Nanobody variants against citrate lyase holo-[acyl-carrier protein] synthase

The surface covered by this nanobody was a mostly helical patch, with adjoining loops, on citrate lyase holo-[acyl-carrier protein] synthase from Desulfosporosinus. It mixed nonpolar side chains with charged ones.

Target sequence: MMKECTADELLAAREQRAVLIEQLLKRYNTPLLGMRVNYPGLKKTNTITVAMINEMSPVICTILSDKVRETLFTQGADGPAFYVAVDEGVWALKTLAIKIEEGHSLGRCLDLDVYNRSGSSISRQELGFSKRKCYLCEDYAHHCVRARRHSESEVIEYIEERFRKYR

Starting nanobody: QVQLQESGGGLVQPGGSLRLSCAASGFTINDYVMYWVRQAPEKGLEWVSTIVIFIDFIYYKDSVKGRFTVSRDNAKNTLYLQMNSLKPEDAAQYYCAAKGYHAGKYSSYRGQGTQVTVSS

Modelled complex:
């Protein structure tokens, strides 16, 4: 029997994540890059999401090289994540995050968030980039999610197939 | 099987040009950190270039900047090194290399290399 997290457990995990982000920002006084898999539903920790985080973390560390101050892997009800405290400008780091999301074969399945030193996340629009596109159609992702145009299983199937082809 | 095959080496006079190719199979070059490295006789491996295609990042050793240019053909899964204004010190066995996560571990891969000889 597979374990599913409750909505309360997911909310608690998100609150724990916010506390962790604040602690890392205080410790290093640098921007923070956070990577998670954009996986729908409550079963966010699974063999695919864990494998994706493990596949991409060395790539990110190679790109950032000597700018990496600390790395941290986490797991919880809201899924596996990878955090990097980075000695880099927040705008340059966000530009890199967007390039990874758009350019890497797995990038469409990932959320790469950048937090400034005050803990606020940086949006694509603040840098003049367009919003994320939907996995399954040519509309923007937030329109498809809000309208529930694609089932959870369709999105999961896309993610699993993309990872299978990458491997 | 991850495989890298270099070609295009040869004998050239100082000031000449060569174009090296690196054909990859078993992985997509877009998704890996790619390198050009070289080894002269009785010397260690020397880094030449780092290439991360999916972020359009190409970084060169200072001594080759302006003379060497990396390019790629993603449809052929092939990386190229255009070498202009070749000098005797550029003579070496040239390898392309890849670092990536494959089969549950982070690994480095390197081809057999192609020889570049610079002499009059």
């Amino acid at each position: 029997m597979m374990k599913e997290c409750t909505a309360d457990e997911l909310l608690a995990a998100r609150e724990q994540r916010a506390v962790l982000i604040e602690q890392l920002l205080k410790r290093y006084n640098t921007p923070l890059l956070g990577m998670r898999v954009n996986y729908p539903g409550l079963k966010k920790t699974n063999t695919i999401t864990v494998a994706m985080i493990n596949e991409m973390s060395p790539v990110i560390c190679t790109i950032l090289s000597d700018k990496v101050r600390e790395t941290l892997f986490t797991q919880g009800a809201d899924g596996p994540a990878f955090y990097v405290a980075v000695d880099e400008g927040v705008w340059a780091l966000k530009t890199l995050a967007i390039k990874i999301e758009e350019g890497h074969s797995l990038g469409r399945c990932l959320d790469l968030d950048v937090y400034n030193r005050s803990g606020s996340s940086i949006s694509r629009q603040e840098l003049g980039f367009s919003k994320r596109k939907c996995y399954l159609c040519e509309d923007y992702a937030h329109h498809c999610v809000r309208a529930r145009r694609h089932s959870e299983s369709e999105v999961i199937e896309y993610i699993e197939e993309r990872f299978r082809k990458y491997r | 099987q991850v495989q890298l095959q270099e070609s295009g080496g040869g004998l050239v006079q100082p000031g000449g040009s060569l174009r090296l190719s690196c054909a990859a199979s078993g992985f997509t070059i877009n998704d890996y950190v790619m390198y050009w490295v070289r080894q002269a006789p009785e010397k260690g491996l020397e880094w030449v270039s780092t290439i991360v295609i999916f972020i359009d990042f190409i970084y060169y050793k200072d001594s080759v900047k302006g003379r060497f240019t990396v390019s790629r053909d993603n449809a052929k899964n092939t990386l190229y090194l255009q070498m202009n204004s070749l000098k005797p010190e550029d003579a070496a066995q040239y390898y392309c290399a890849a670092k990536g996560y494959h089969a549950g571990k982070y690994s480095s891969y390197r081809g057999q290399g192609t020889q570049v000889t610079v002499s009059s």

Numbering ran sequentially along each chain, without an antibody scheme. All structures and binding changes were computed, and none was checked by experiment.

Trial 1 made the swap F57Y in CDR2. The starting design had no reliable placement on the target, so the contacts of Phe57 were unknown. The swap left the predicted interaction essentially undisturbed and was set aside. Tyr57, with its added hydroxyl, found no consistent partner.

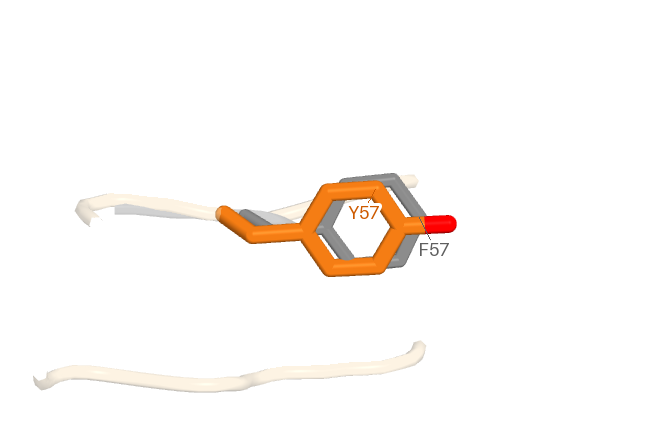
F57Y, with the old side chain gray and the new one orange; target residues, blue in close-ups, are too distant to appear here. Only one of the repeated predictions is pictured each time, with dashes for its possible hydrogen bonds; the discussion ignores those that don't recur across predictions.

Trial 2 applied D31S/V52D to the start, removing an acid from CDR1 and adding one to CDR2. Bottom line on this pair: poorer predicted binding. The variant could not be placed reliably either, so contacts offered no explanation.

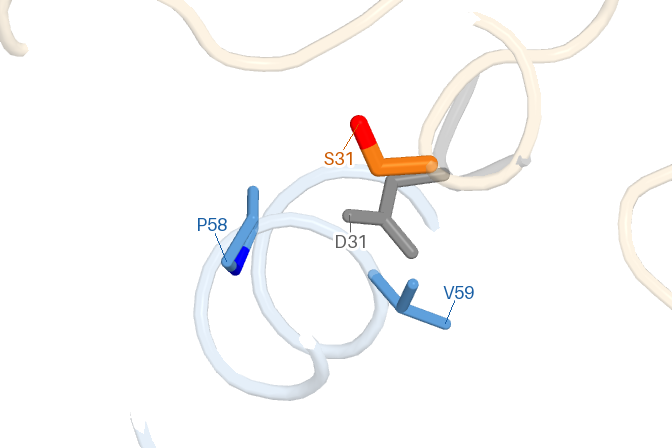
D31S near target Pro58 and Val59, with the old binder overlaid on the new pose.

Trial 3, I55V/Y101V, shrank Ile55 in CDR2 and Tyr101 in CDR3, neither with known partners. In this variant, modelled recognition of the target was about equal to that of the running best. The pose remained uncertain, and neither swap was kept.

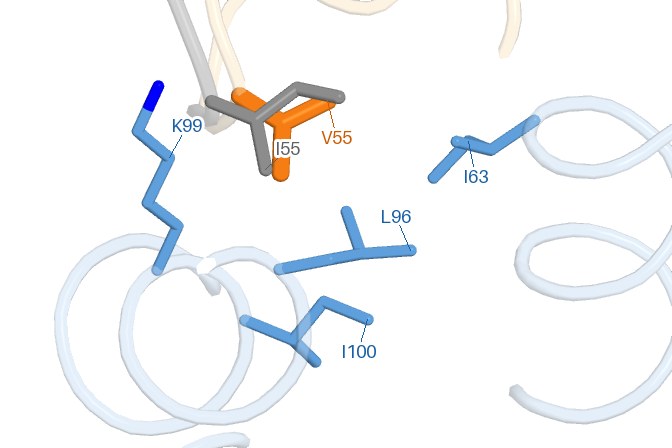
I55V beside target Ile63, Leu96, Lys99 and Ile100.

Trial 4, F54Q/I55E/Y101H, made three positions of the unplaced start more polar. Due to these swaps, the predicted interaction was undermined. Lost nonpolar surface was a possible cause, but there was no dependable pose to check this against.

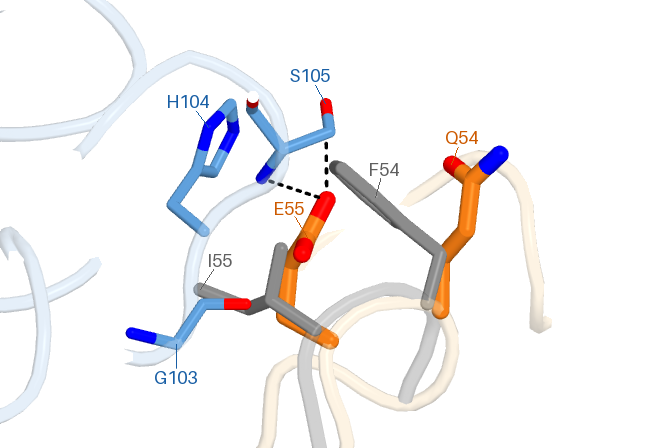
I55E and F54Q near target Gly103, His104 and Ser105, with the old binder overlaid on the new pose.

Trial 5, F54L/I55Q, exchanged the ring of Phe54 for an aliphatic chain and Ile55 for an amide. The bottom line was poorer computed binding, again without a settled pose. Trials 4 and 5 both made binder position 55 polar, suggesting a nonpolar preference there, though both also changed Phe54.

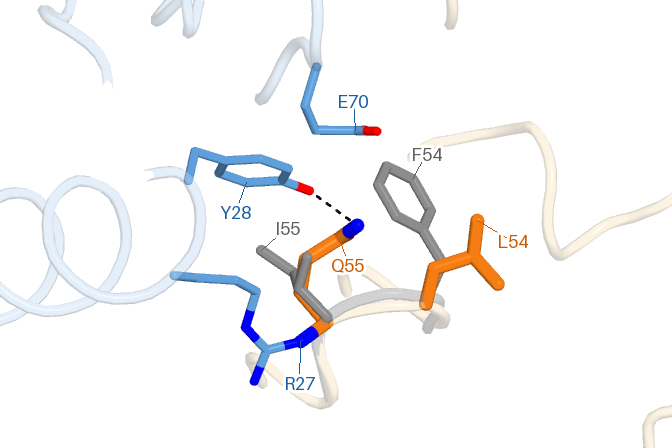
F54L/I55Q near target Arg27, Tyr28 and Glu70, with the old binder overlaid on the new pose.

Trial 6, Y106I, replaced a CDR3 aromatic whose contacts were undefined. In the Y106I variant, predicted recognition was poorer than in the running best, still the start. No trustworthy structure showed why.

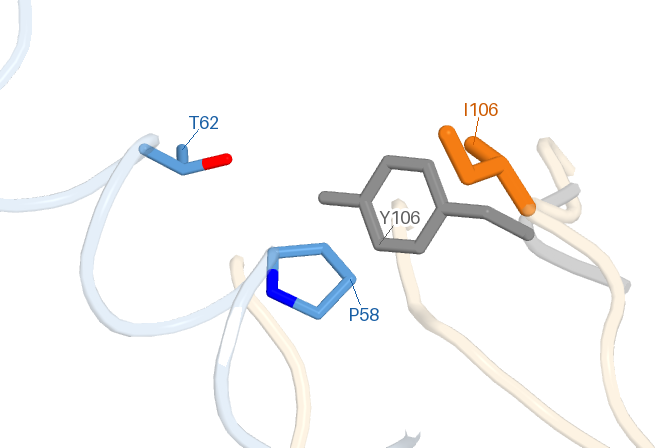
Y106I beside target Pro58 and Thr62.

Trial 7, D31E/F54K/F57Y, lengthened the CDR1 acid and gave CDR2 a positive charge and a hydroxyl. Due to this combination, the predicted interaction was greatly reinforced, and the variant became the running best. In a now well-defined pose, binder Tyr57 lay against target Leu96 and Lys99, binder Lys54 grazed target Gly103, and binder Glu31 had no lasting contact. A ring suits leucine and the hydrocarbon stem of lysine, but F57Y alone had changed little, so the gain apparently needed at least one other swap.

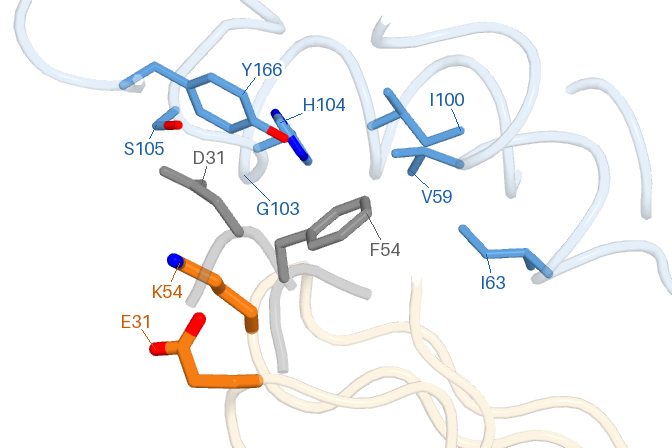
F54K and D31E, with target residues including Val59, Ile63, Gly103 and His104.

Trial 8 made the swap A103F in CDR3, where Ala103 formed a backbone hydrogen bond to target Glu55. Bottom line on A103F: improved predicted binding, and it was carried forward. Phe103 kept the bond and nestled against target Glu55, Phe163, Tyr166 and Arg167. Elsewhere, binder Lys99 and His102 lost hydrogen bonds to target Ser65 and Tyr166, respectively, and binder Tyr106 eased off target Pro58. Covering an aromatic patch beyond alanine's reach probably outweighed those losses.

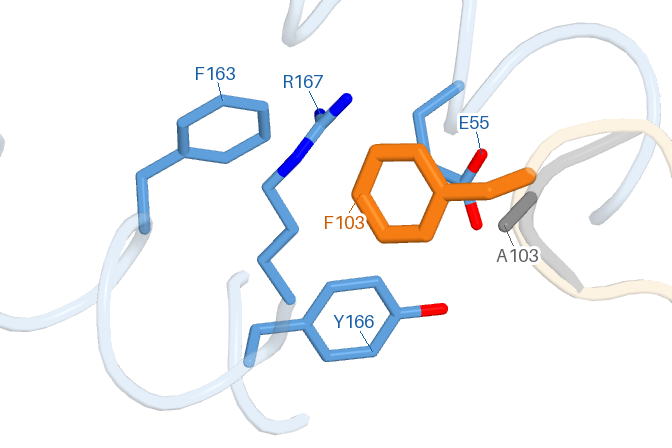
A103F beside target Glu55, Phe163, Tyr166 and Arg167.

Trial 9, K54Y, replaced the lysine that skimmed target Gly103. In this variant, computed recognition roughly matched the running best, so Lys54 stayed. Tyr54 leaned on target His104, while binder Tyr59 lost its packing against target Glu88 and Ala92. The changes may have cancelled, and a positive charge at binder position 54 seemed dispensable.

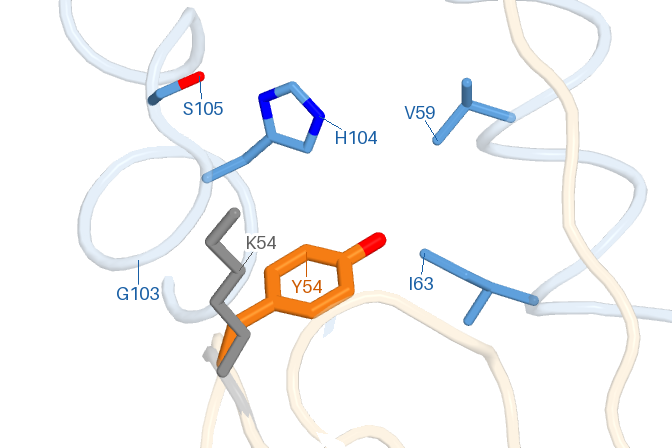
K54Y with target Val59, Ile63, Gly103, His104 and Ser105.

Trial 10, E31D/G100R, altered Glu31 in CDR1 and Gly100 in CDR3, neither in regular contact with the target. Due to the pair, the modelled interaction was reinforced, and both swaps joined the running best. Asp31 and Arg100 also lacked stable partners, so contacts did not explain the gain. Replacing glycine might have stiffened the loop, but neither swap was tested alone.

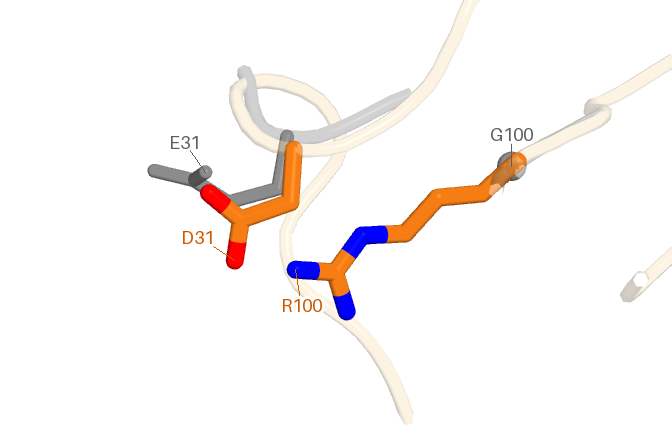
G100R and E31D, with no target residue near enough to draw.

Trial 11, Y59F, removed the hydroxyl from CDR2 Tyr59, which hydrogen-bonded to target Glu88 and rested against that residue and Ala92. The bottom line was far poorer predicted binding, and Tyr59 stayed. The variant had no dependable pose. Phenylalanine could not form the hydrogen bond, but that alone did not establish the cause of so large a drop.

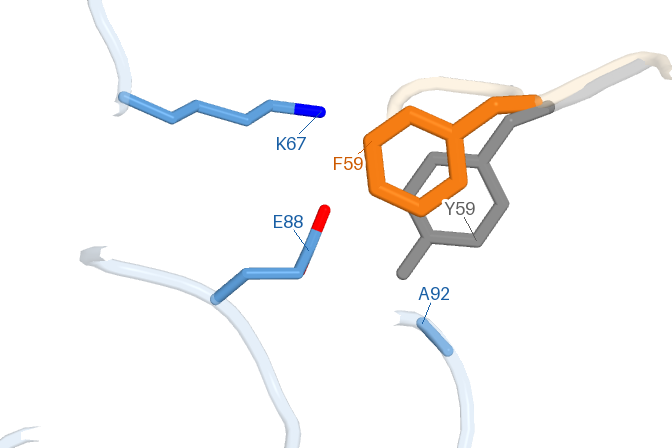
Y59F near target Lys67, Glu88 and Ala92, with the variant overlaid on the earlier design's pose.

Trial 12, Y106L, replaced a CDR3 tyrosine that only brushed target Pro58 and Thr62. In the Y106L variant, expected recognition was about level with the running best, which was retained. Leu106 lightly touched target Thr62, while binder Lys99 and Tyr101 gained packing against target Thr62 and Val59, respectively. The ring seemed to add little in this design, although isoleucine here had fared worse in the starting background.

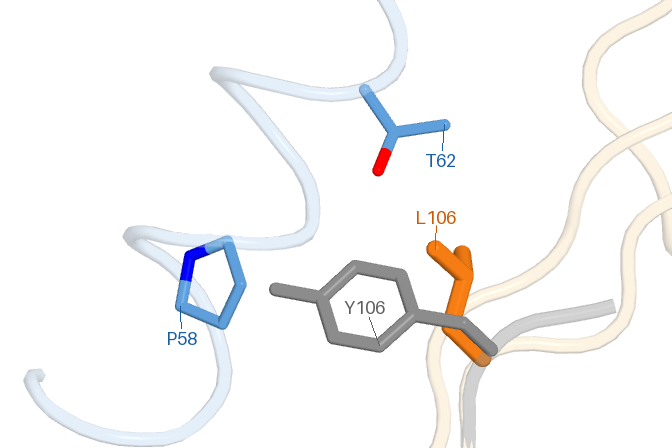
Y106L beside target Pro58 and Thr62.

Trial 13, H102R/F103G/Y106L, repeated that swap while replacing His102, which lay on target Tyr166, and Phe103, which covered the aromatic patch. Due to these swaps, the predicted interaction was undermined, and they were dropped. Arg102 still met target Tyr166 and added a hydrogen bond to its backbone, Leu106 grazed target Thr62, and binder Tyr101 again reached target Val59. Gly103 kept only the backbone bond to target Glu55. Loss of the phenyl ring was the likeliest cause given trial 8, though it was not isolated here.

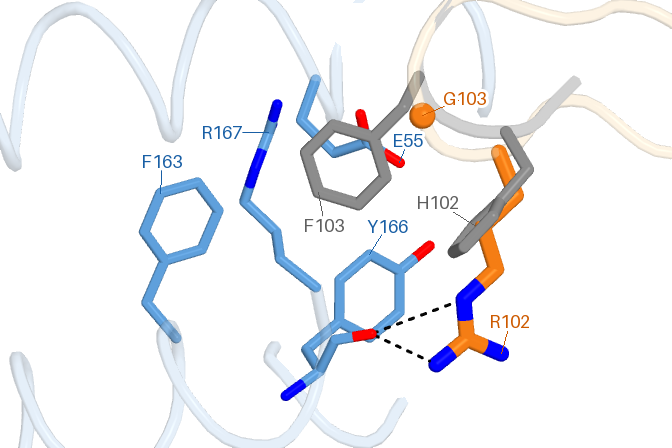
F103G and H102R beside target Glu55, Phe163, Tyr166 and Arg167.

Trial 14, Y101W, enlarged the CDR3 ring that sat against target Glu55 and Pro58. Bottom line on Y101W: predicted binding was about the same, and Tyr101 stayed. Trp101 hydrogen-bonded to target Glu55 and covered target Pro58 and Val59, apparently an even trade.

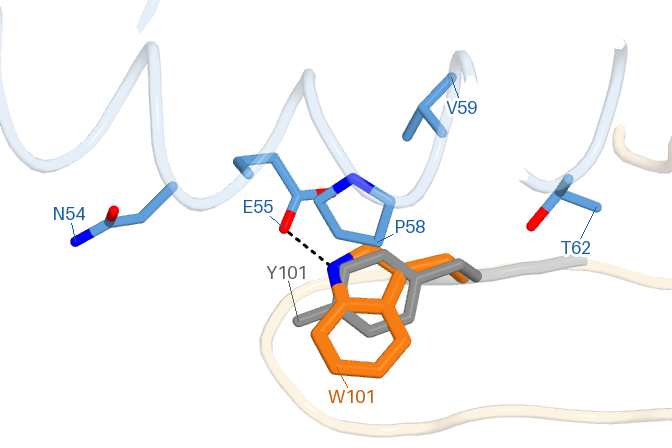
Y101W with target Asn54, Glu55, Pro58, Val59 and Thr62.

Trial 15, Y59I, returned to the tyrosine that bonded to target Glu88 and lay against it and Ala92. In this variant, modelled recognition was about equal to that of the running best, which stood. Ile59 made only glancing contact with target Lys67, Glu88 and Ala92. The hydrogen bond therefore appeared inessential, and contacts did not explain why phenylalanine had fared so much worse.

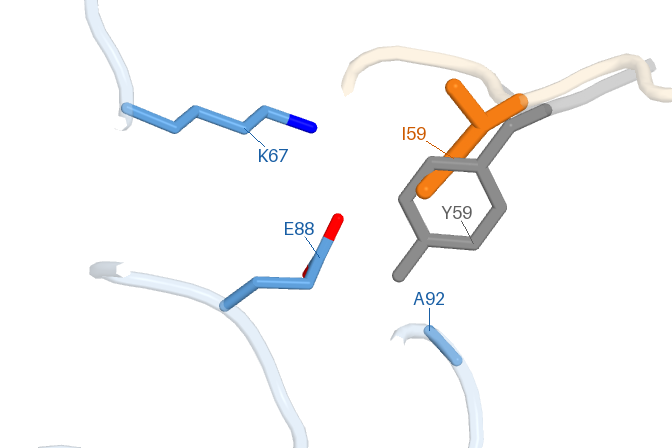
Y59I beside target Lys67, Glu88 and Ala92.

The best design overall came from trial 10. It differed from the start by F54K/F57Y/G100R/A103F and was predicted to bind far better, in a well-defined pose.

Final nanobody: QVQLQESGGGLVQPGGSLRLSCAASGFTINDYVMYWVRQAPEKGLEWVSTIVIKIDYIYYKDSVKGRFTVSRDNAKNTLYLQMNSLKPEDAAQYYCAAKRYHFGKYSSYRGQGTQVTVSS

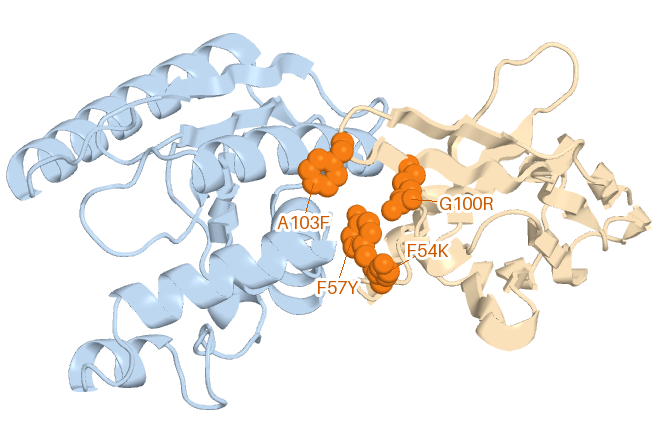
The final complex, with the target pale blue, the binder pale orange and the side chains of F54K/F57Y/G100R/A103F as orange spheres.

The predictions most clearly favored an aromatic ring at binder position 103, against target Glu55, Phe163, Tyr166 and Arg167. Beside it, binder His102 met target Tyr166, and either tyrosine or tryptophan at binder position 101 covered target Pro58. In CDR2, the favored design set nonpolar Ile55 against target Lys99, Ile100, Gly103 and His104, with binder Tyr57 on target Leu96 and Lys99. Binder Val52 and Val33 met target Ile63. Also contributing, though never varied, were a salt bridge from binder Asp56 to target Lys99, a hydrogen bond from binder Tyr35 to the backbone of target Thr62, and framework Trp47 against target Lys67.

Within the binder, the predictions accepted lysine or tyrosine at 54, tyrosine or isoleucine at 59, and tyrosine or leucine at 106, and they favored Asp31 with Arg100 as a pair. They argued against phenylalanine at 59 and, in the starting background, isoleucine at 106. Less firmly, because the swaps came in combinations, they disfavored glycine at 103, an acid at 52 and polar side chains at 55.